Scientist: The target is a gene transfer agent protein, and the site is a mostly helical surface that mixes nonpolar side chains with glutamates. The binder is an 88-residue minibinder.

Target sequence: MANPYAGEVALTVDGQTYAMKLTLGVLAELEHELEAGSLVAVVERFEAGQYRTRDVLLLLKAGLRGGGWTGQIGDLAQADIEGGPIHAARAAATLLARAFALPETASGP

Starting binder: MSEEEFDELLRRVEEIMREKRERIEEGDFPEEKMRYFRRVLDDLLEILEKEKKKMSFEDKVMLMKVYFNYKRLLKRAEEAKRELEAAQ

Here is the predicted structure of the unmutated complex.
Amino acid sequence: MANPYAGEVALTVDGQTYAMKLTLGVLAELEHELEAGSLVAVVERFEAGQYRTRDVLLLLKAGLRGGGWTGQIGDLAQADIEGGPIHAARAAATLLARAFALPETASGP
Amino acid sequence: MSEEEFDELLRRVEEIMREKRERIEEGDFPEEKMRYFRRVLDDLLEILEKEKKKMSFEDKVMLMKVYFNYKRLLKRAEEAKRELEAAQ
């Protein structure tokens, strides 16, 4: 079961539920997969509500890998994600908020 | 950026966020002060994008946390200031 205080986000992929987390290790892997500065740009797009489908897939892959998933991004693009594309995007946004200690309520009025 | 300059920038941002947050969020600062706050935000982004300093990945993640929290505060402050001016 996902623990939000540990930065975990639950996602069900092809009938299997994972506790996703952006550990420091998977963040480093993600940064390496992107060009220099790209991780900042991805987070900025999510903050602006202008994320791309590839942003969502990359974040979900990284979070799933942090939770023990062993698939590839192409497998994820074809997977049955419970809740559909909107839930997937919300899950990715929540992963970022928890990984960067962006309190979902503490920074806002 | 030197380690001293980096630490000073982080301390300055933390002070703004902790001690002036309510006034900033309510838009209760002169425009020149708001421009200063935005320049501080731009300085943070420049460090993140230009890799002028060889910081560890852990430090980069910490700086990203600071940057995005500060950016969020300033966005709310700008909205509040416009709402206050519109209510005149």
């Amino acid at each position: 079961m996902a623990n939000p205080y540990a930065g975990e986000v639950a996602l069900t992929v092809d009938g299997q539920t994972y506790a996703m987390k952006l550990t420091l290790g998977v963040l480093a892997e993600l940064e390496h997969e992107l060009e220099a500065g790209s991780l900042v740009a991805v987070v900025e797009r999510f903050e602006a509500g202008q994320y791309r489908t590839r942003d969502v897939l990359l974040l979900l892959k990284a979070g799933l890998r942090g939770g023990g998933w062993t698939g590839q991004i192409g497998d994820l693009a074809q997977a049955d994600i419970e809740g559909g594309p909107i839930h997937a995007a919300r899950a990715a946004a929540t992963l970022l908020a928890r990984a960067f200690a962006l309190p979902e309520t503490a920074s806002g009025p | 950026m030197s380690e001293e300059e980096f630490d000073e920038l982080l301390r300055r941002v933390e002070e703004i966020m902790r001690e002036k947050r309510e006034r900033i969020e309510e838009g209760d600062f002169p425009e020149e002060k708001m421009r200063y706050f935005r320049r501080v935000l731009d300085d943070l982004l420049e460090i993140l994008e230009k890799e002028k300093k060889k910081m560890s990945f852990e430090d980069k993640v910490m700086l990203m946390k600071v940057y995005f929290n500060y950016k969020r505060l300033l966005k709310r402050a700008e909205e509040a200031k416009r709402e206050l001016e519109a209510a005149q």

Colleague: All structures and outcomes here are computed rather than measured, so real binding may differ. The starting binder has no reliable predicted position on the target, so its contacts are unknown.

Scientist: Could F68->H + N69->Y, in the binder's fourth helix, boost binding?

Colleague: No, predicted binding falls. The mutant also lacks a reliable position, so contacts cannot explain why.

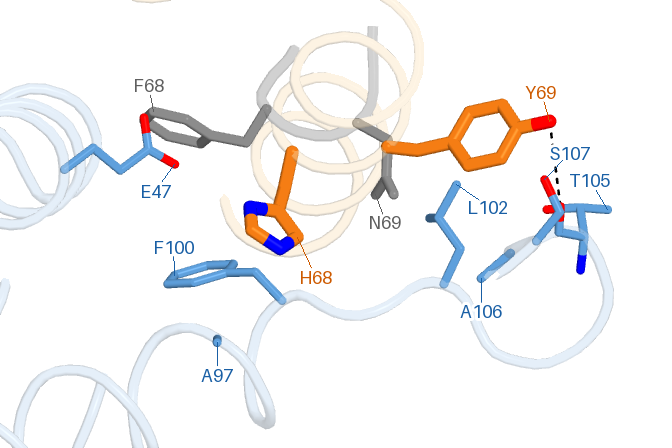
F68->H + N69->Y near target F100, L102 and T105, with old side chains gray, new ones orange and target residues blue. These views use one predicted model apiece and draw its polar contacts as dashes; the text goes by what most predictions agree on, which may be fewer bonds.

Scientist: Would F57->E + N69->S, on the same helix, mature affinity?

Colleague: No, modelled affinity erodes. An acid replaces an aromatic ring and a polar side chain shrinks, with docking still uncertain.

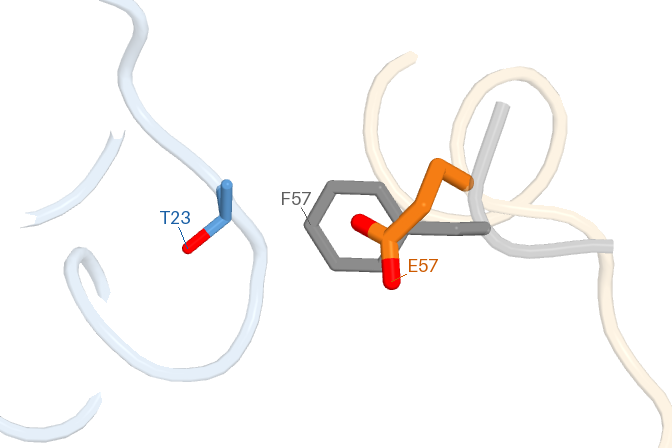
F57->E near target T23, with the old binder overlaid on the new pose.

Scientist: Is R39->E + F57->R + K65->R + R76->Y, spanning the third and fourth helices, an upgrade or a downgrade?

Colleague: A predicted downgrade. Redistributing the charges yields no dependable interface.

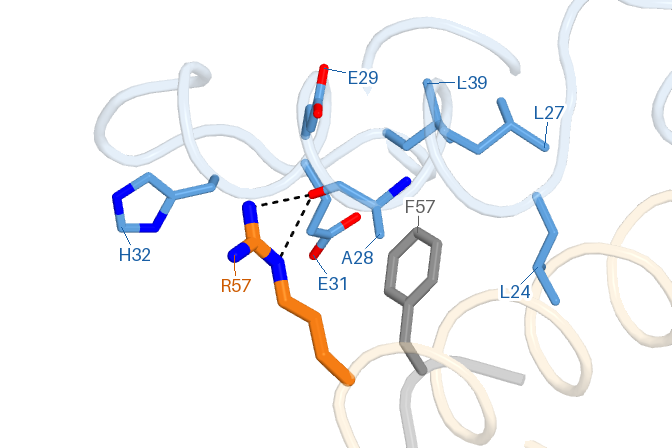
F57->R beside target L24, L27, A28 and E31.

Scientist: What's the effect of R21->V + K65->F + N69->V + R76->K, in the second and fourth helices?

Colleague: Negative, as modelled. Three polar side chains become nonpolar, but the binder still finds no definite position.

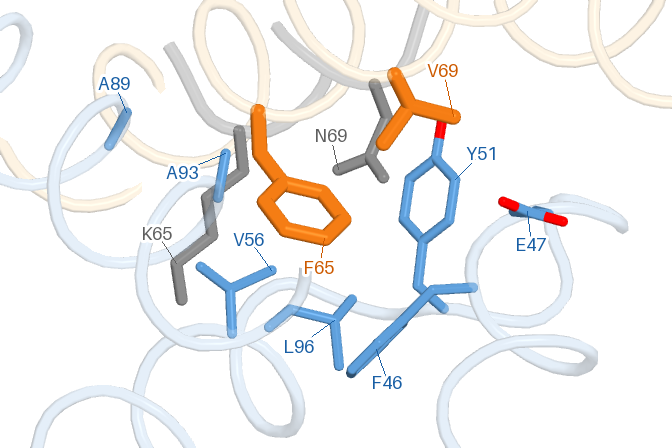
K65->F + N69->V near target F46, Y51 and L96, with the old binder overlaid on the new pose.

Scientist: Could E51->I + F68->R, in a loop and the fourth helix, strengthen binding?

Colleague: No, binding is expected to weaken. The binder gains positive charge, but its placement remains unresolved.

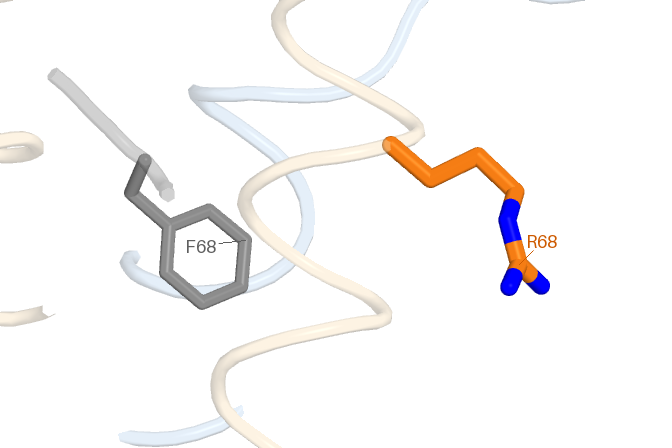
F68->R with the old binder overlaid on the new pose and no target residue near enough to draw.

Scientist: Would the milder pair F57->L + K65->R count as affinity-maturing?

Colleague: No, computed affinity drops. Each position keeps its broad chemical character, and there are no trustworthy contacts to interpret.

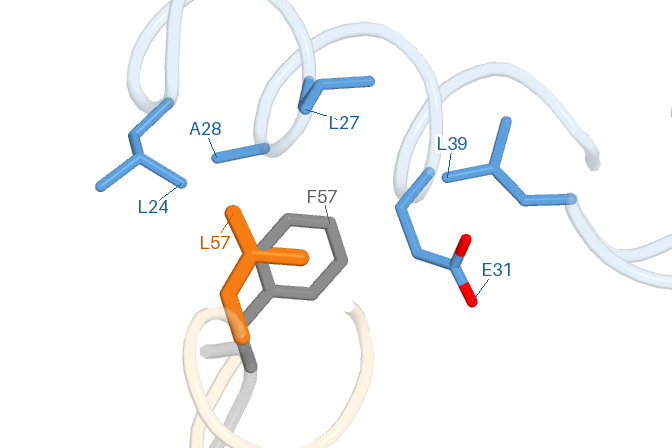
F57->L beside target L24, L27, A28 and L39.

Scientist: Is K60->I + V61->L + N69->H + R76->H, all on the fourth helix, an upgrade or a downgrade?

Colleague: A downgrade in the predictions, again without clear docking. The starting binder remains the running best.

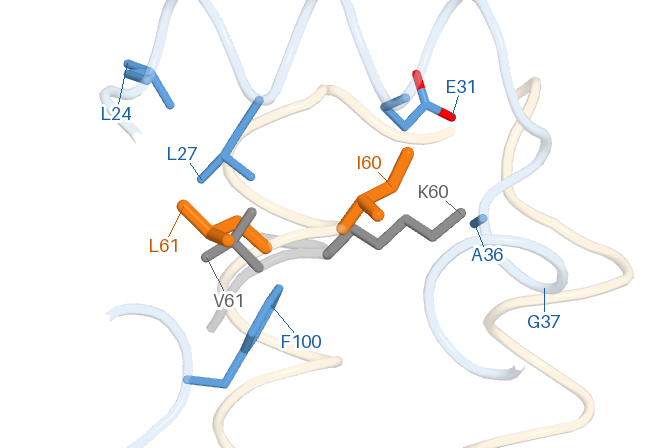
K60->I + V61->L near target L24, L27, E31 and F100.

Scientist: What does K60->R + V61->Y do to binding?

Colleague: The predicted effect is positive, and this becomes the running best. Binder R60 forms a salt bridge with target E31. Binder Y61 rests against target L24, L27, A99 and F100 and hydrogen-bonds to the A99 backbone. A ring that covers nonpolar surface while its hydroxyl finds a partner, next to a charge pair, plausibly fixes the helix in place. Neither edit can take the credit alone.

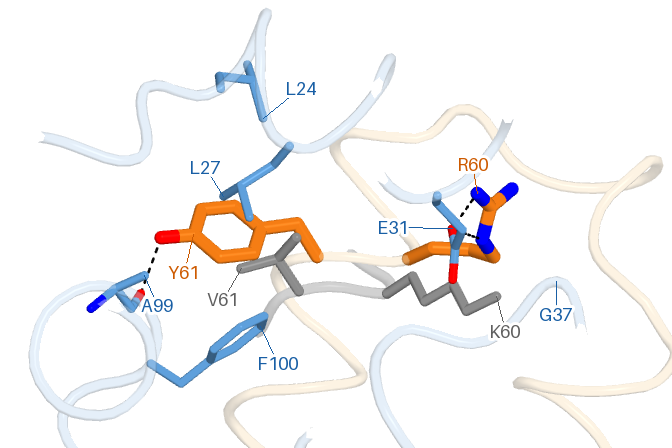
K60->R + V61->Y with target L24, L27, E31, A99 and F100.

Scientist: Could L45->I + E49->Y + Y61->W + M64->H boost binding? Binder L45 and E49 graze target V40 and S38 respectively, Y61 sits as you describe, and binder M64 lies against target L39, V40 and F100.

Colleague: No, predicted binding falls sharply, and the defined docking disappears. Tryptophan lacks tyrosine's hydroxyl, and histidine brings polarity to a greasy patch. Either might contribute.

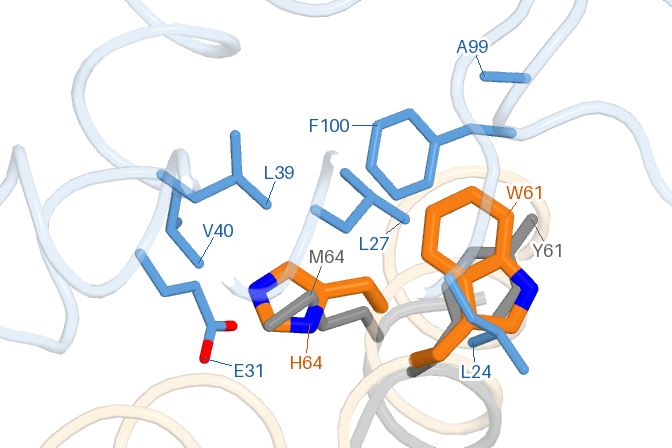
Y61->W + M64->H among target L24, L39, V40, A99 and F100.

Scientist: Would R23->Q + L48->Y + Y61->V + M62->E mature affinity? Binder L48 leans on target V40 and binder Y61 covers the patch around target A99, while binder R23 and M62 make no lasting contact.

Colleague: No, modelled affinity erodes badly, and placement becomes uncertain. Losing the tyrosine's ring and hydrogen bond is a plausible cause, though the other edits may share in it.

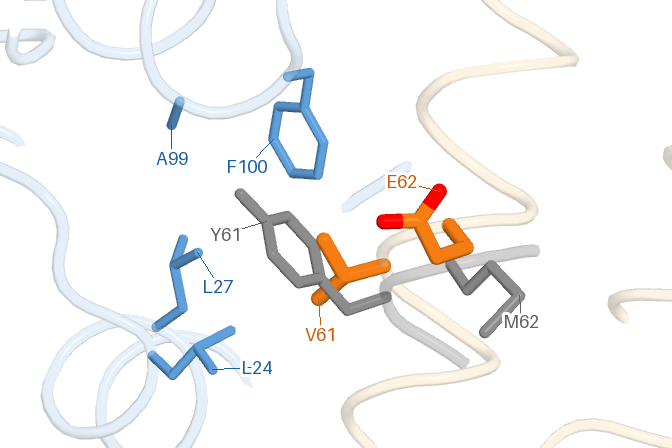
Y61->V + M62->E near target L24, L27, A99 and F100.

Scientist: Is E14->R + R21->T + L45->K + F68->L an upgrade or a downgrade? Binder E14 and R21, in the first two helices, have no steady partners on the target. Binder L45 brushes target V40, and binder F68 meets target V40, V43, F100 and L102.

Colleague: A predicted upgrade, and all four edits carry forward. Binder K45 makes a salt bridge to target E44, and binder L68 fits against target V43 and F100. Binder K65 and N69 now reach target L102, with N69 also hydrogen-bonding to the target's F100 backbone, though binder R72 leaves target P103. Binder R14 and T21 stay unengaged. The new charge pair may help, and the smaller leucine may let the helix settle closer.

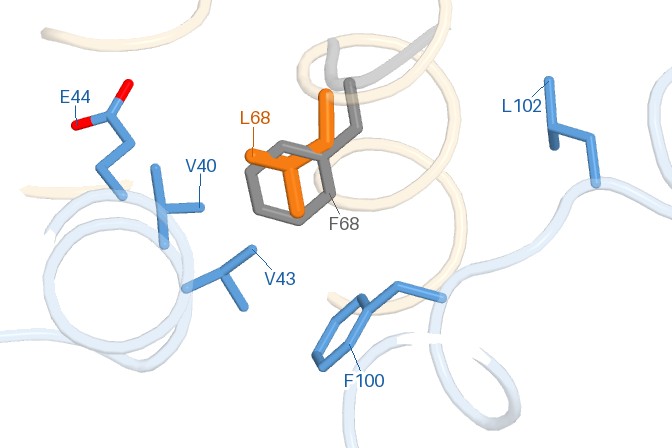
F68->L among target V40, V43, F100 and L102.

Scientist: What's the effect of F6->W + K45->S? Binder F6, in the first helix, is off the interface, and K45 holds that bridge to target E44.

Colleague: Negative, by prediction. Neither new residue keeps contact with the target. Serine is short and uncharged, so the lost bridge is the likeliest reason.

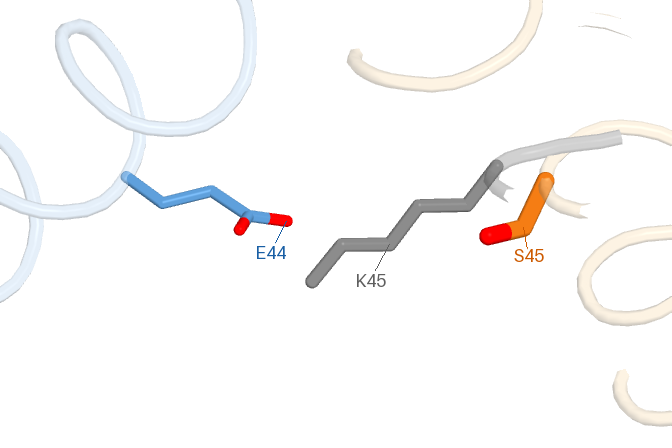
K45->S beside target E44.

Scientist: Could D43->N + M64->Y tighten binding? Binder D43, in the third helix, has no regular contact, while binder M64 nestles against target L39, V40 and F100.

Colleague: No, expected binding is far weaker, with no reliable docking. A rigid ring may fit poorly where flexible methionine can adapt.

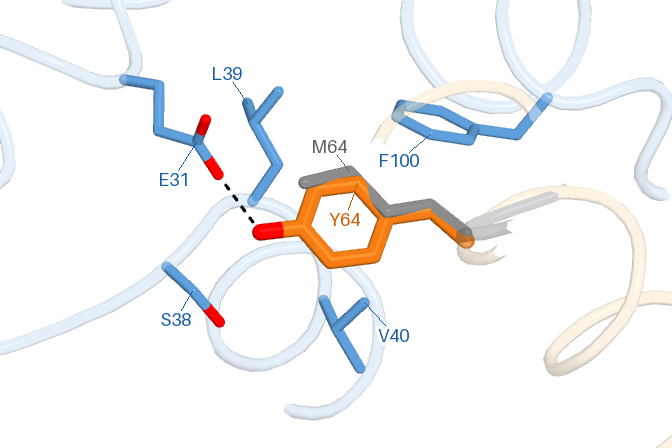
M64->Y near target E31, L39, V40 and F100.

Scientist: Would K20->Q + M64->Y be affinity-maturing? The same methionine changes, this time with a binder loop residue that has no steady contact.

Colleague: No, computed affinity erodes greatly. Binder Y64 keeps methionine's partners and adds a hydrogen bond to target E31, but binder K65 and Y70 lose target L102. Binder Q20 stays uninvolved. Two large losses sharing M64->Y suggest that the ring disturbs the wider fit by more than a hydrogen bond can repay.

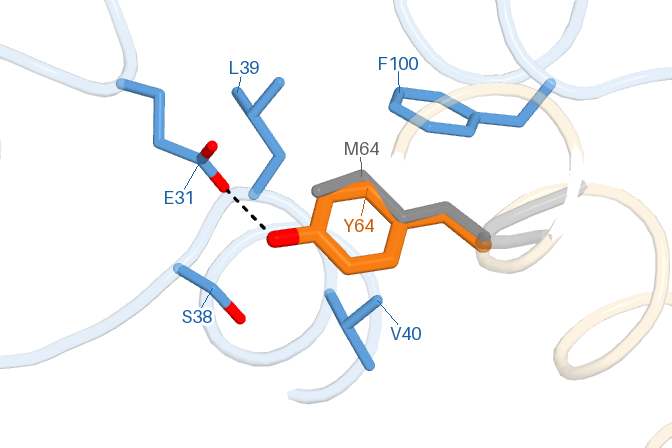
M64->Y with target E31, S38, L39, V40 and F100.

Scientist: Is K71->N + R72->M an upgrade or a downgrade? These fourth-helix residues form salt bridges with target E44 and E47 respectively.

Colleague: An upgrade, as modelled, and the new running best. Both bridges go: binder N71 only skims target E44, and binder M72 has no stable contact. Binder Y70 also leaves target L102. However, binder T21 and N69 now rest on target T105, with N69 adding a hydrogen bond to it. Salt bridges exposed to water often contribute little, so the fit gained around T105 may outweigh them.

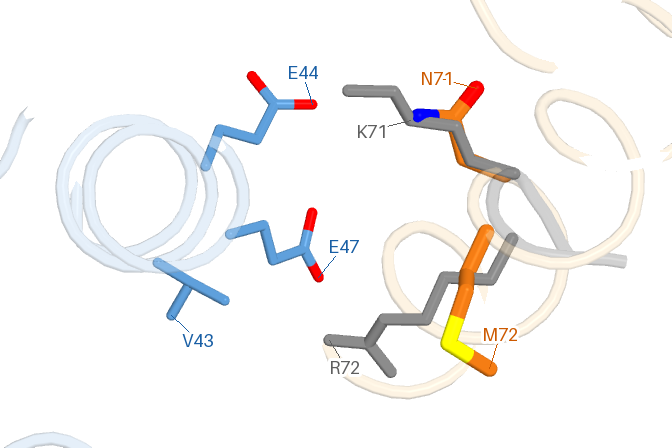
K71->N + R72->M near target V43, E44 and E47.

Scientist: What's the verdict on F57->I + N71->H? Binder F57 spans target L24, L27, A28, E31 and L39, and binder N71 grazes target E44.

Colleague: Negative, and strongly so in the predictions. Binder I57 retains only target A28, while binder H71 just brushes target E44 and E47. Some contacts appear elsewhere, but others with target L102 and T105 go. Isoleucine probably cannot cover the broad surface that the phenyl ring does.

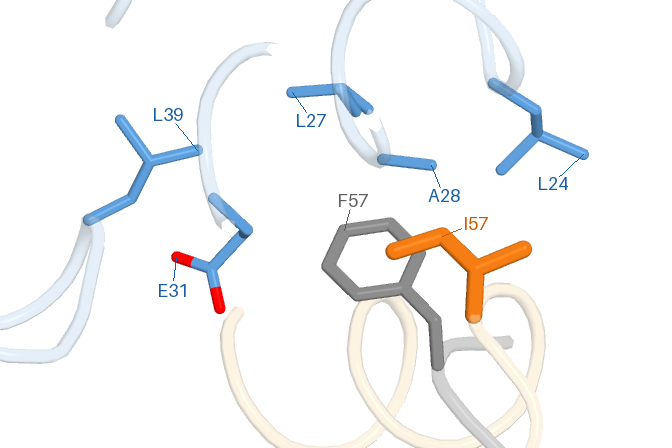
F57->I with target L24, L27, A28, E31 and L39.

Scientist: Could R60->K + K65->F boost binding? Binder R60 pairs with target E31, and binder K65 lies along target F100 and L102.

Colleague: No, predicted binding declines. Binder K60 keeps the bridge, while binder F65 meets target F100 and A101 but misses L102. Binder M72 gains target P103, yet binder T21, Y61 and N69 lose packing against target T105, A99 and L102 respectively. The ring may nudge the interface out of alignment, although a cost from K60 cannot be excluded.

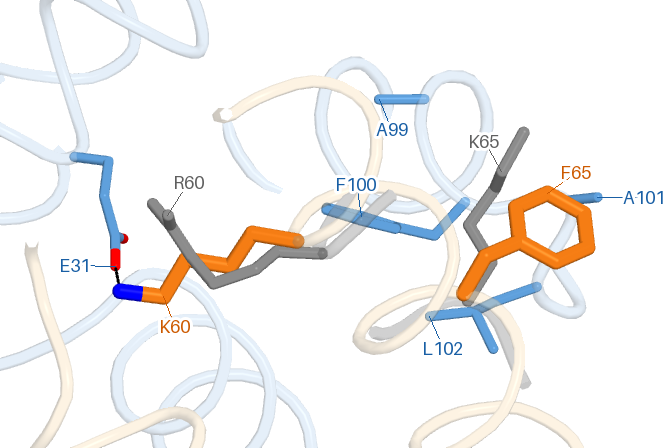
R60->K + K65->F near target E31, F100, A101 and L102.

Scientist: Would Y61->I + K65->Y mature affinity? Binder Y61 still covers target L24, L27, A99 and F100, with its backbone hydrogen bond, and binder K65 touches target F100 and L102.

Colleague: No, modelled affinity falls steeply. Binder I61 holds only target L24 and L27 and has no hydroxyl for the hydrogen bond. Binder Y65, like phenylalanine before it, trades target L102 for A101. Both edits may hurt.

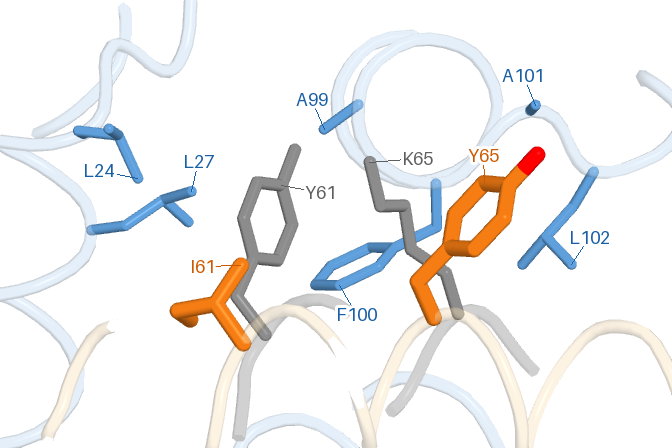
Y61->I + K65->Y with target L24, L27, A99, F100 and A101.

Scientist: Is E25->I + L48->Y + E49->F + K52->R an upgrade or a downgrade? Binder E25 grazes target S107. On the third helix, L48 skims target V40, and E49 skims target S38, V40 and A41. Binder K52, in a loop, hydrogen-bonds to the backbone of target G37.

Colleague: A large predicted downgrade. Both new rings lean on target V40, and binder Y48 also touches target S38 and hydrogen-bonds to target E31. But binder R52 lacks the backbone bond, binder I25 disengages, and binder T21 and F57 lose target T105 and L39 respectively. The added bulk may displace more useful contacts.

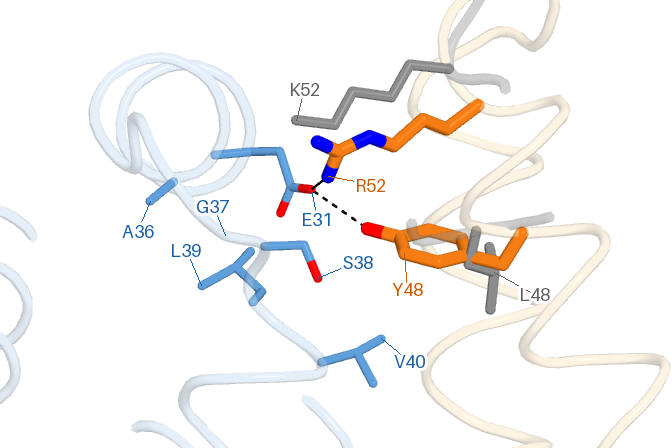
L48->Y + K52->R near target E31, G37, S38 and V40.

Scientist: Which design is best overall?

Colleague: The one carrying E14->R + R21->T + L45->K + K60->R + V61->Y + F68->L + K71->N + R72->M. It is predicted to bind far better than the start, with a confidently modelled interface.

Final binder: MSEEEFDELLRRVREIMREKTERIEEGDFPEEKMRYFRRVLDDLKEILEKEKKKMSFEDRYMLMKVYLNYNMLLKRAEEAKRELEAAQ

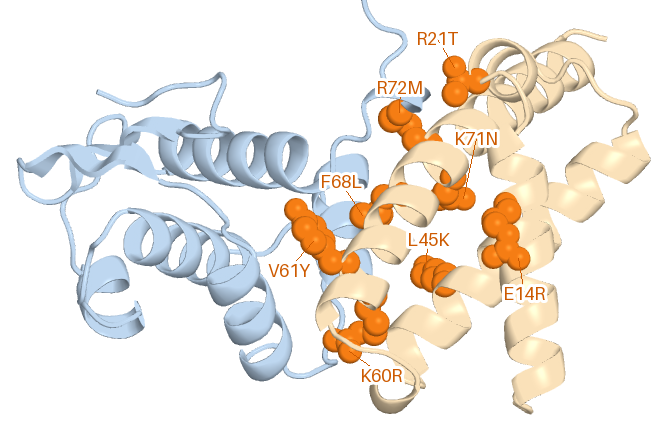
The final complex, with the target pale blue, the binder pale orange and side chains that differ from the start as orange spheres.

Scientist: What does this target want from a binder?

Colleague: The predictions favor one helix laid along its nonpolar surface. On the binder, that means a broad ring at F57 over target L24, L27 and L39, and a tyrosine at 61 that both packs and bonds to the backbone of target A99. Flexible M64 and moderately sized L68 suit target V40 and F100. Slender K65 reaches target L102, while binder N69 hydrogen-bonds to target T105 and the F100 backbone. At the edges, positive binder residues R60 and K45 pair with target E31 and E44, whereas the salt bridges from binder positions 71 and 72 appear dispensable.

The edits come in groups, so individual roles are inferred. Still, the predictions disfavor smaller aliphatic side chains at binder positions 57 and 61, rings at 48, 64 and 65, and removing the charge at 45. They also argue against adding a local contact when it disturbs the fit along the rest of the helix.